A nanobody against cardiac myosin-binding protein C, one mutant at a time

The target is a fibronectin type-III domain of human cardiac myosin-binding protein C: EPTHLAVEDVSDTTVSLKWRPPERVGAGGLDGYSVEYCPEGCSEWVAALQGLTEHTSILVKDLPTGARLLFRVRAHNMAGPGAPVTTTEPVTVQEI

The binder starts as this nanobody: QVQLVETGGGLVQPGGSLRLSCAASGFTSGPLYMGWARQVPGKGLEWVSYIFSGGNTYYQDSVKGRFTISRDNAKSTVYLQMNSLKPEDTAVYYCATAHFPYGYRYPRISWGQGTQVTVSS

Folding the sequences together gives this model.
């Protein structure tokens, strides 16, 4: 799984995330990362992008102001998605 | 193209009720969330309420306890029940949804044309 998932910045409609690659990458290397978010107390996670990003950061745009969201990141390789890292506290989408 | 059609606005006395409806069509995948924002005269656009695809809801503090957002089982229509209306609720109410456009990796917001709600004696 990725490490050091952190919220870098928050605006009224965006959240900027950054993380580091997993320390162990299986045979075949890394295909990329999926990013999802979920309202606090949710049952279904929502994709922040379709597909994978090769970067270790993302600016998640067009979020509804005032939402309290958890974010999670998974590394993917040829064996499929790995275990996620999740933000430890909900992020409130509001610039302050 | 996603299309959003709002209905149910109008003129109502303080303390009255209105129910807004928003019918959505044209999604290539399901929406991430749907909801209502309003444009109050002399102020900017503000979110009022929204509902996520998983069912979680949000309400602006000024409308909590008075407004209720809901959706039908097909998840293509959302409703905003507005009770105990106050003059400060007067605004143009816009339906909005976040969704993935065809061929795009990142979501965008689509907006309806708006429906006027006027609370006045």
């Amino acid at each position: 799984e990725p490490t050091h998932l952190a919220v870098e910045d928050v605006s009224d409609t965006t959240v900027s995330l950054k993380w580091r690659p997993p320390e162990r990458v299986g045979a075949g290397g890394l295909d990329g990362y999926s990013v999802e978010y979920c309202p606090e107390g949710c049952s279904e996670w929502v994709a922040a992008l379709q597909g994978l990003t090769e970067h270790t950061s993302i600016l998640v745009k067009d979020l509804p102001t005032g939402a309290r969201l958890l974010f999670r990141v998974r590394a993917h390789n040829m064996a499929g998605p790995g275990a996620p890292v999740t933000t430890t506290e909900p992020v409130t989408v509001q610039e302050i | 193209q996603v299309q959003l059609v709002e209905t149910g606005g109008g003129l109502v006395q303080p303390g009255g009720s209105l129910r807004l409806s928003c019918a959505a069509s044209g999604f290539t995948s399901g929406p991430l969330y749907m909801g209502w924002a309003r444009q109050v005269p002399g102020k900017g656009l503000e979110w009022v309420s929204y509902i996520f695809s998983g069912g979680n809801t949000y309400y602006q503090d000024s409308v909590k306890g008075r407004f209720t957002i809901s959706r039908d089982n097909a998840k293509s229509t959302v409703y905003l029940q507005m009770n105990s209306l106050k003059p400060e609720d007067t605004a143009v109410y816009y339906c909005a949804t976040a969704h993935f456009p065809y061929g795009y990796r990142y979501p965008r917001i689509s907006w309806g044309q708006g429906t006027q709600v006027t609370v006045s004696s």

The site on the target runs from Y37 to L69. It includes a loop at E40 to E44, a strand from V46 to L49 leading into Q50 to T53, and the stretch from K61 to A67. Residues are numbered sequentially along each chain, without an antibody numbering scheme. Every structure and binding effect described here is a computed prediction, with no measurement behind it. Each mutant is compared with the parent, the best design up to that point.

The binder's Y33, in CDR1, hydrogen-bonds to the backbone of target D62 and rests against P64. What does Y33M do? Predicted affinity decreases sharply, and the mutant cannot be placed on the target with confidence. Methionine has neither a ring to lay against proline nor a hydroxyl to offer the backbone, and either loss could matter. The parent stays.

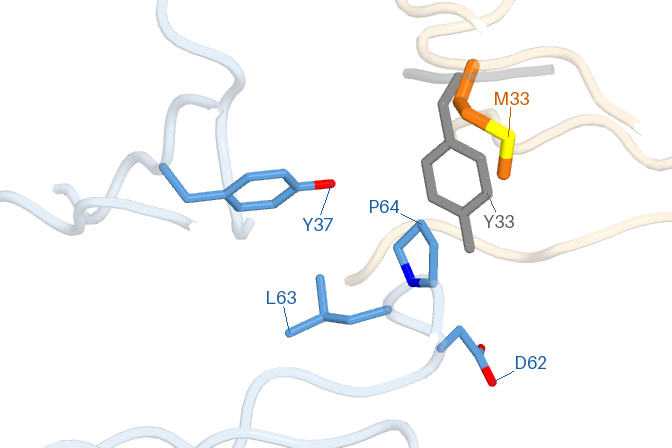
Y33M beside target Y37, D62, L63 and P64, with the old side chain gray, the new one orange and target residues blue. Here and below, any dashes link polar atoms that lie close in one sampled model; some don't hold up in repeat predictions, and the text doesn't count them.

In CDR2, the binder's F52 sits against target Y37, P39, P64 and L69. How does F52L compare? Predicted affinity decreases, and the binding geometry is uncertain. Leucine is also hydrophobic, but it probably cannot span this patch as a broad, flat ring does. F52 is kept.

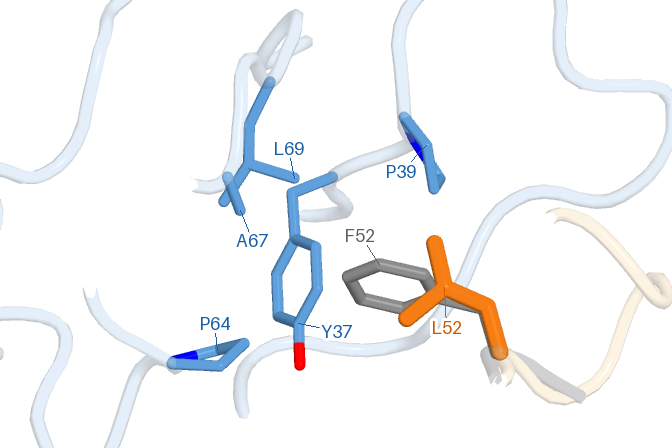
F52L, overlaid on the parent's pose, with target Y37, P39, P64, A67 and L69.

The binder's P107, in CDR3, only grazes target A48, K61 and D62. What follows from P107G? Predicted affinity increases. Glycine grazes the same residues, while binder F100 gains a contact with target A48. Removing proline's backbone constraint may let the loop settle more closely along the strand. This mutant becomes the parent.

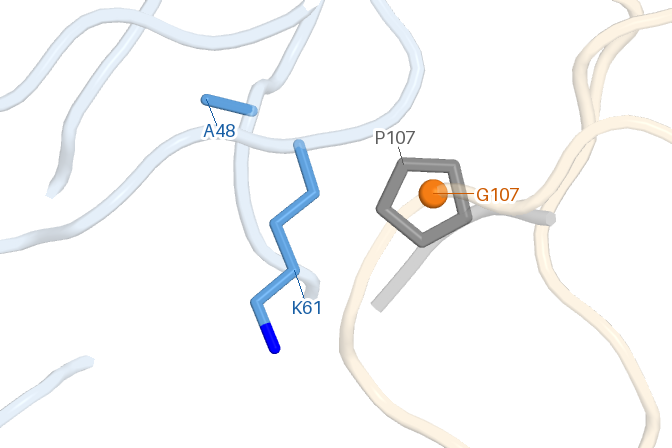
P107G near target A48 and K61.

Binder G54 in CDR2 lies at the fringe of target S43 and E44, and binder R108 in CDR3 brushes D62. What happens with G54T and R108T together? The pair increases predicted affinity. T54 now presses against target C42 and E44, T108 remains marginal, and binder F52 adds a contact with target A67. Threonine plausibly fills space that glycine left empty, although neither mutation is tested alone. Both are carried forward in the new parent.

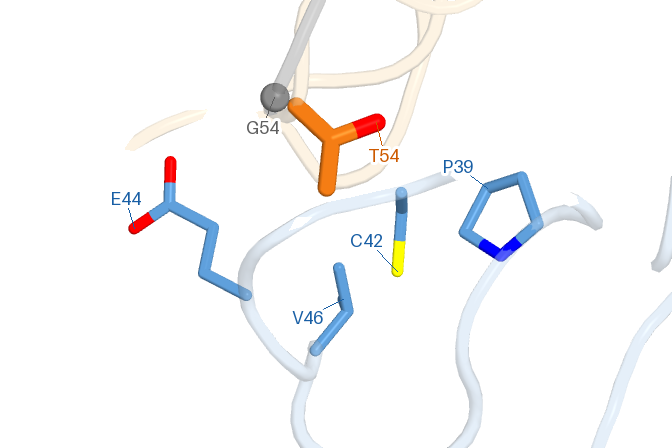
G54T with target P39, C42, E44 and V46.

The binder's Y50, in CDR2, lies against target P64 and A67 and hydrogen-bonds to the backbone of T65 and A67. What is the effect of Y50G? There is a large decrease in predicted affinity, and no reliable pose emerges. Glycine removes both ring and hydroxyl, so this mutant suggests that the side chain matters without showing which part does. It is set aside.

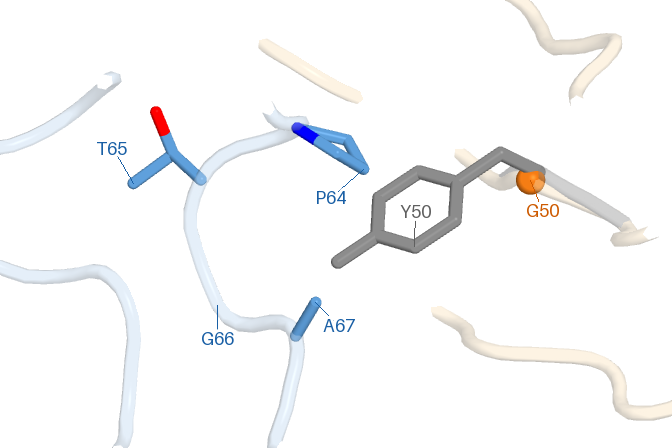
Y50G, overlaid on the parent's pose, beside target P64, T65, G66 and A67.

Suppose binder Y50, with those same contacts, becomes serine, while T54, which touches target C42 and E44, becomes isoleucine. How does Y50S with T54I fare? Predicted affinity decreases steeply, leaving the complex poorly defined. Serine has a hydroxyl but is probably too short to deliver it where tyrosine does. The larger, nonpolar I54 may also contribute. Neither mutation is retained.

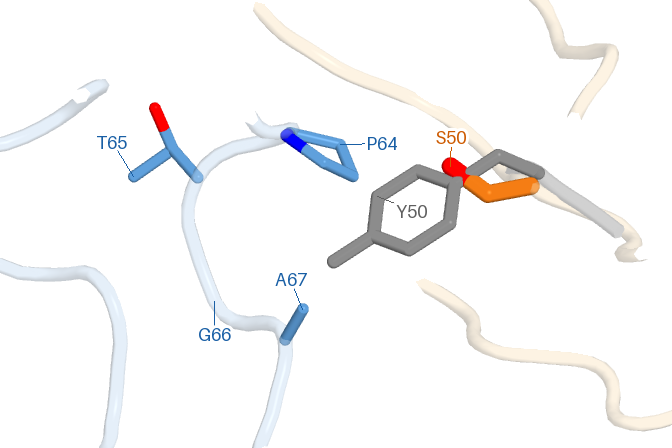
Y50S, overlaid on the parent's pose, with target P64 through A67.

Binder Y33 and Y50 both touch target P64 and both hydrogen-bond to the backbone near it. What comes of Y33R with Y50M? Predicted affinity decreases greatly, with no dependable placement of the nanobody. Arginine might seem a match for the nearby target D62, but Y33 bonds to that residue's backbone, not its acidic group. Flexible chains probably stand in poorly for the two rings, though their effects cannot be separated. The parent is unchanged.

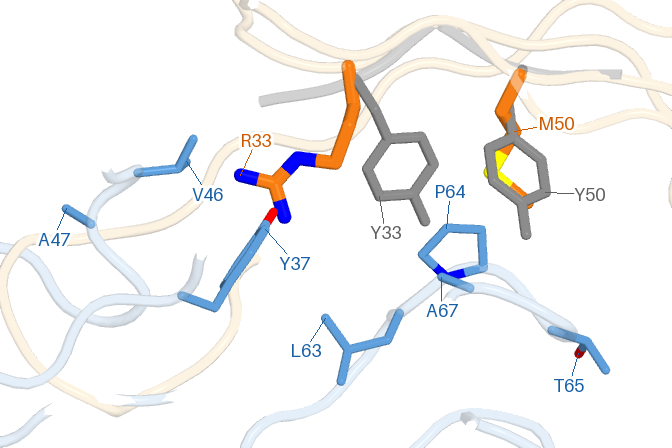
Y33R and Y50M, overlaid on the parent's pose, among target Y37, V46, A47, L63, P64, T65 and A67.

Binder S53 makes only glancing contact with target E44 and V46. Binder R105, in CDR3, leans on target L49, pairs backbone to backbone with Q50, and hydrogen-bonds to the backbone of Q50 and L52. What do S53G and R105Y do? They strongly decrease predicted affinity, and the pose is doubtful. Tyrosine is unlikely to reproduce arginine's reach to backbone carbonyls, while glycine could loosen CDR2. Both are dropped.

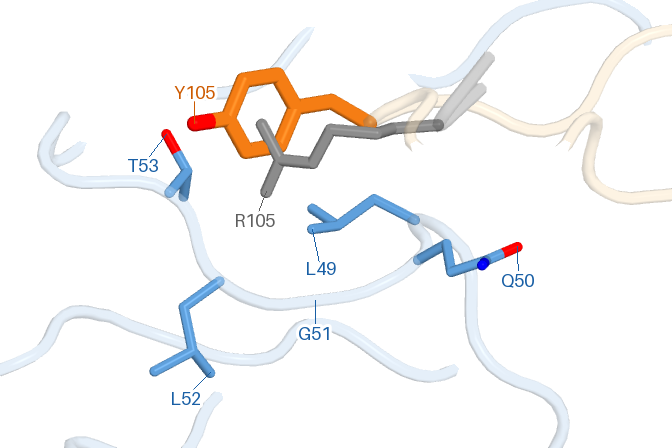
R105Y beside target L49, Q50, G51, L52 and T53.

Binder N56 touches target P39 and C42 and hydrogen-bonds to the backbone of E40, while binder F100 covers target A47 through Q50. Where do N56Q and F100L lead? The result is a large decrease in predicted affinity. Q56 keeps only P39, and L100 only L49. Binder W47 also loses target T65, and binder R105 loses L49. A longer amide seems to miss the loop's backbone and leucine to cover less of the strand, so either could be responsible. The parent stands.

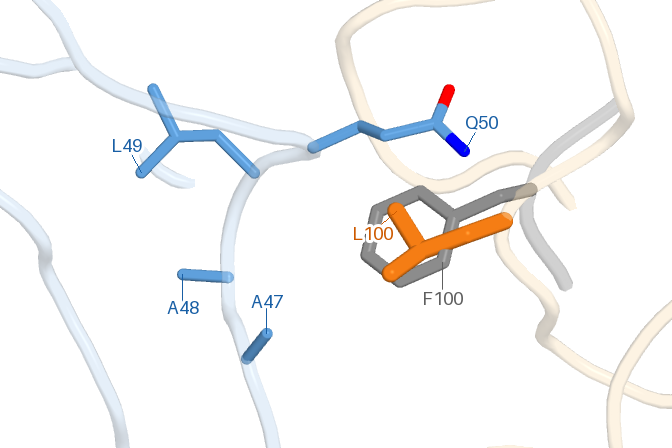
F100L against target A47, A48, L49 and Q50.

Binder F100 spreads over that strand, and R105 holds the target backbone at Q50 and L52. What about F100H with R105G? Predicted affinity decreases. H100 touches target A47 and Q50 and hydrogen-bonds to the A47 backbone, but no longer covers A48 or L49. G105 retains only the backbone pairing with Q50. Elsewhere, binder Y104 meets target Q50, binder G107 bonds to the A48 backbone, and binder N56 loses target C42. The new contacts apparently do not repay those lost, and the mutant is not adopted.

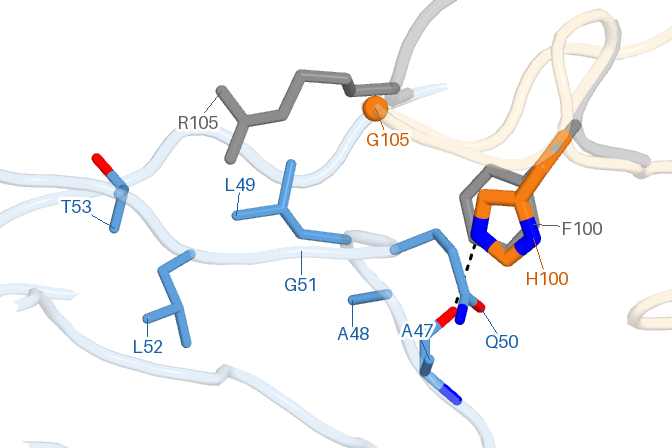
F100H and R105G along target A47 through T53.

Binder Y50 sets its ring against target P64 and A67 and bonds to the backbone of T65 and A67. Binder I109 touches target D62 and bonds to it through its own backbone. How do the conservative mutations Y50F and I109L turn out? Predicted affinity decreases by a wide margin. L109 preserves the contacts of isoleucine, and F50 still meets P64 and A67, but its hydrogen bonds are gone. This points toward the tyrosine hydroxyl, although an effect of I109L cannot be excluded. Neither is kept.

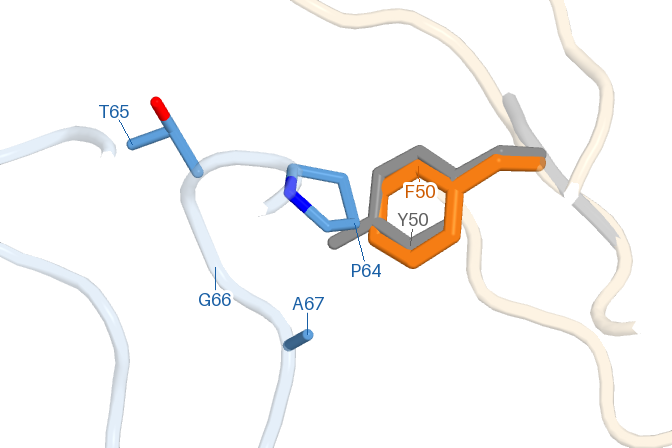
Y50F beside target P64, T65, G66 and A67.

Binder S29, in CDR1, is just within reach of target Q50, while binder Y50 grips target P64, T65 and A67. What results from S29R with Y50M? Predicted affinity decreases sharply, and no convincing pose is found. Methionine cannot supply tyrosine's hydroxyl bonds, in keeping with the other replacements here. The share due to R29 is unknown, and the parent remains.

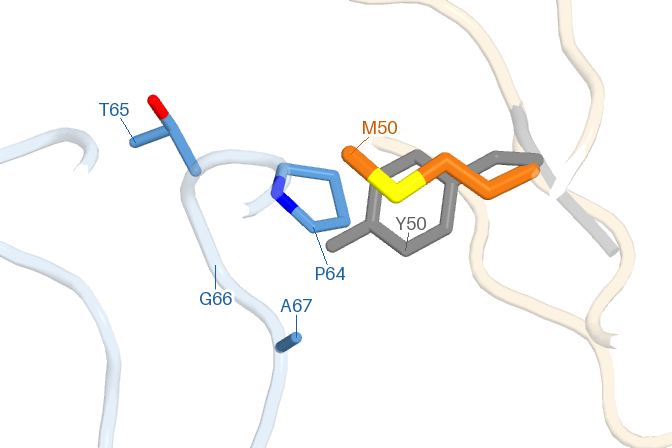
Y50M, overlaid on the parent's pose, near target P64 through A67.

Binder F52 now contacts target Y37, P39, P64, A67 and L69, and its neighbor S53 skims E44 and V46. What is the outcome of F52I with S53L? A steep decrease in predicted affinity comes with an unresolved pose. Like leucine, isoleucine probably covers the hydrophobic patch less well than phenylalanine, and L53 may add crowding. The pair is discarded.

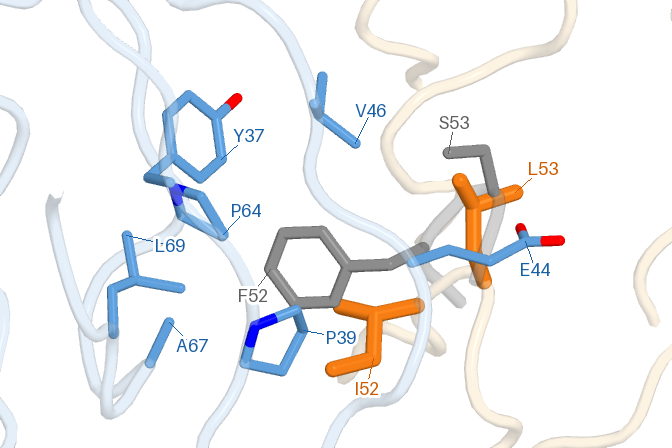
F52I and S53L among target Y37, P39, E44, V46, P64, A67 and L69.

The binder's Y104, in CDR3, hardly touches the target, brushing only Q50. What does Y104T do? Predicted affinity decreases greatly, and the model gives no trustworthy pose. The interface contacts do not explain this, though the ring may help shape CDR3. Y104 stays.

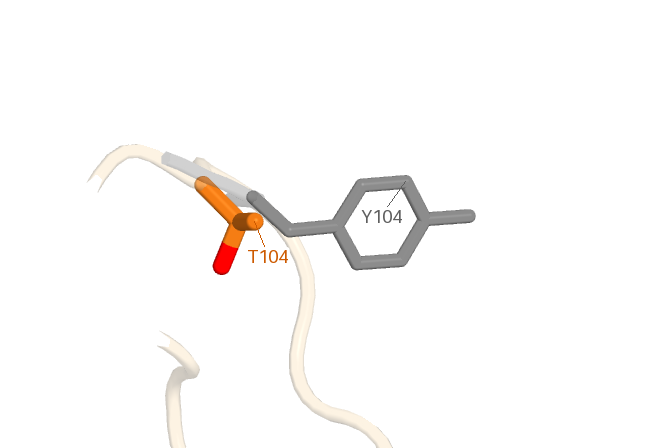
Y104T, with no target residue close enough to be drawn.

Binder Y50 packs and hydrogen-bonds around target P64 to A67, and binder Y106 rests on target L49 and I58. How does Y50W with Y106R compare? Predicted affinity shows a large decrease, and the arrangement of the complex is uncertain. Tryptophan is bulkier and carries its hydrogen-bond donor in a different place, while arginine brings charge to a hydrophobic patch. Either could account for the result, and both tyrosines remain.

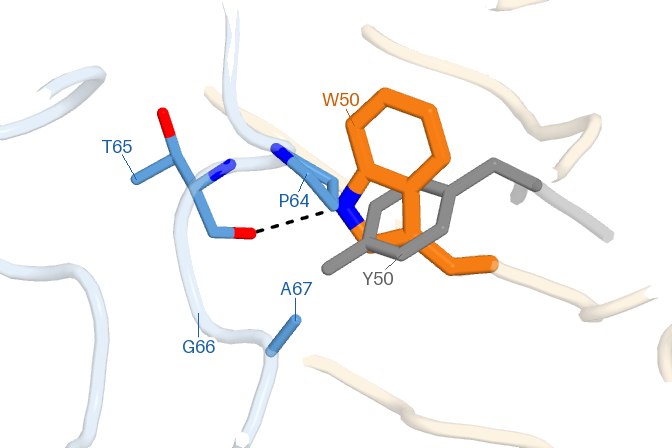
Y50W with target P64, T65, G66 and A67.

Binder Y50 bonds to the target backbone at T65 and A67, and binder N56 does so at E40. What happens with Y50D and N56S? They decrease predicted affinity heavily, leaving no credible pose. Both new residues are polar, but aspartate lacks tyrosine's ring and hydroxyl, and serine may fall short of the loop. The parent is retained.

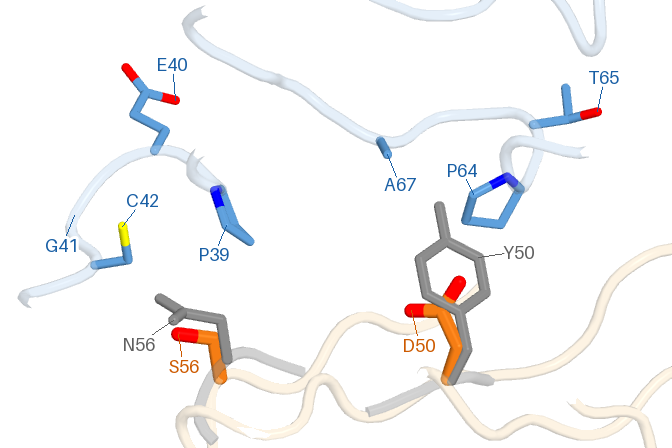
Y50D and N56S, overlaid on the parent's pose, with target P39, E40, G41, C42, P64, T65 and A67.

Binder S29 sits at the edge of target Q50, and binder N56 nestles against target P39, E40 and C42. What follows from S29N with N56R? Predicted affinity decreases sharply, and the pose cannot be trusted. Although target E40 is acidic, N56 bonds to its backbone, and arginine may be too long for that fit. N29 could also play a part. Neither mutation is carried forward.

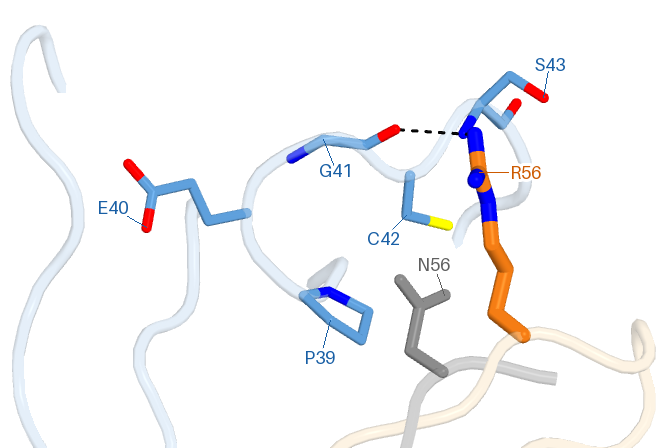
N56R beside target P39, E40, G41, C42 and S43.

The best design carries G54T, P107G and R108T. Its predicted affinity is far higher than that of the starting nanobody, and its modelled interface is moderately confident. Its sequence is: QVQLVETGGGLVQPGGSLRLSCAASGFTSGPLYMGWARQVPGKGLEWVSYIFSTGNTYYQDSVKGRFTISRDNAKSTVYLQMNSLKPEDTAVYYCATAHFPYGYRYGTISWGQGTQVTVSS

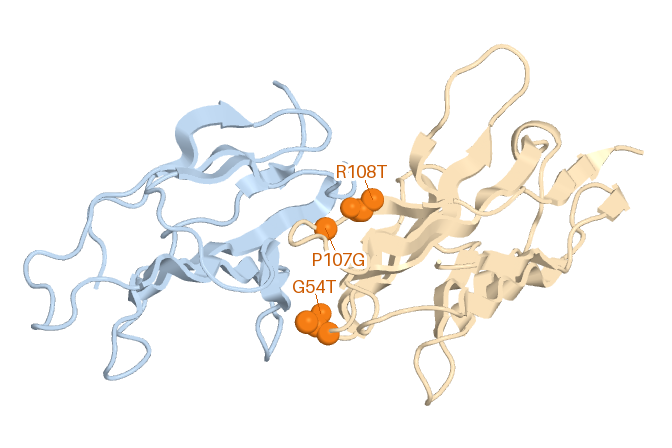
The final complex, with the target pale blue, the binder pale orange and the side chains that differ from the start as orange spheres.

The predictions favor a binder that covers this target's hydrophobic patches with aromatic rings and hydrogen-bonds to its exposed backbone. Around target P64, that means tyrosines at binder positions 33 and 50 and phenylalanine at 52, each supported by a single mutant. Along target A47 to L52 and at I58, they favor binder F100, R105 and Y106, and at the E40 loop the short amide of N56, although those positions change only in pairs.

The predicted gains come from the rim, with glycine at binder position 107 and threonines introduced together at 54 and 108. The models argue against swapping the central rings for aliphatic or charged side chains, removing the hydroxyl of binder Y50, or changing the reach of side chains that bond to the target backbone. They also favor keeping binder Y104, a residue that matters in the calculations despite having little contact with the target.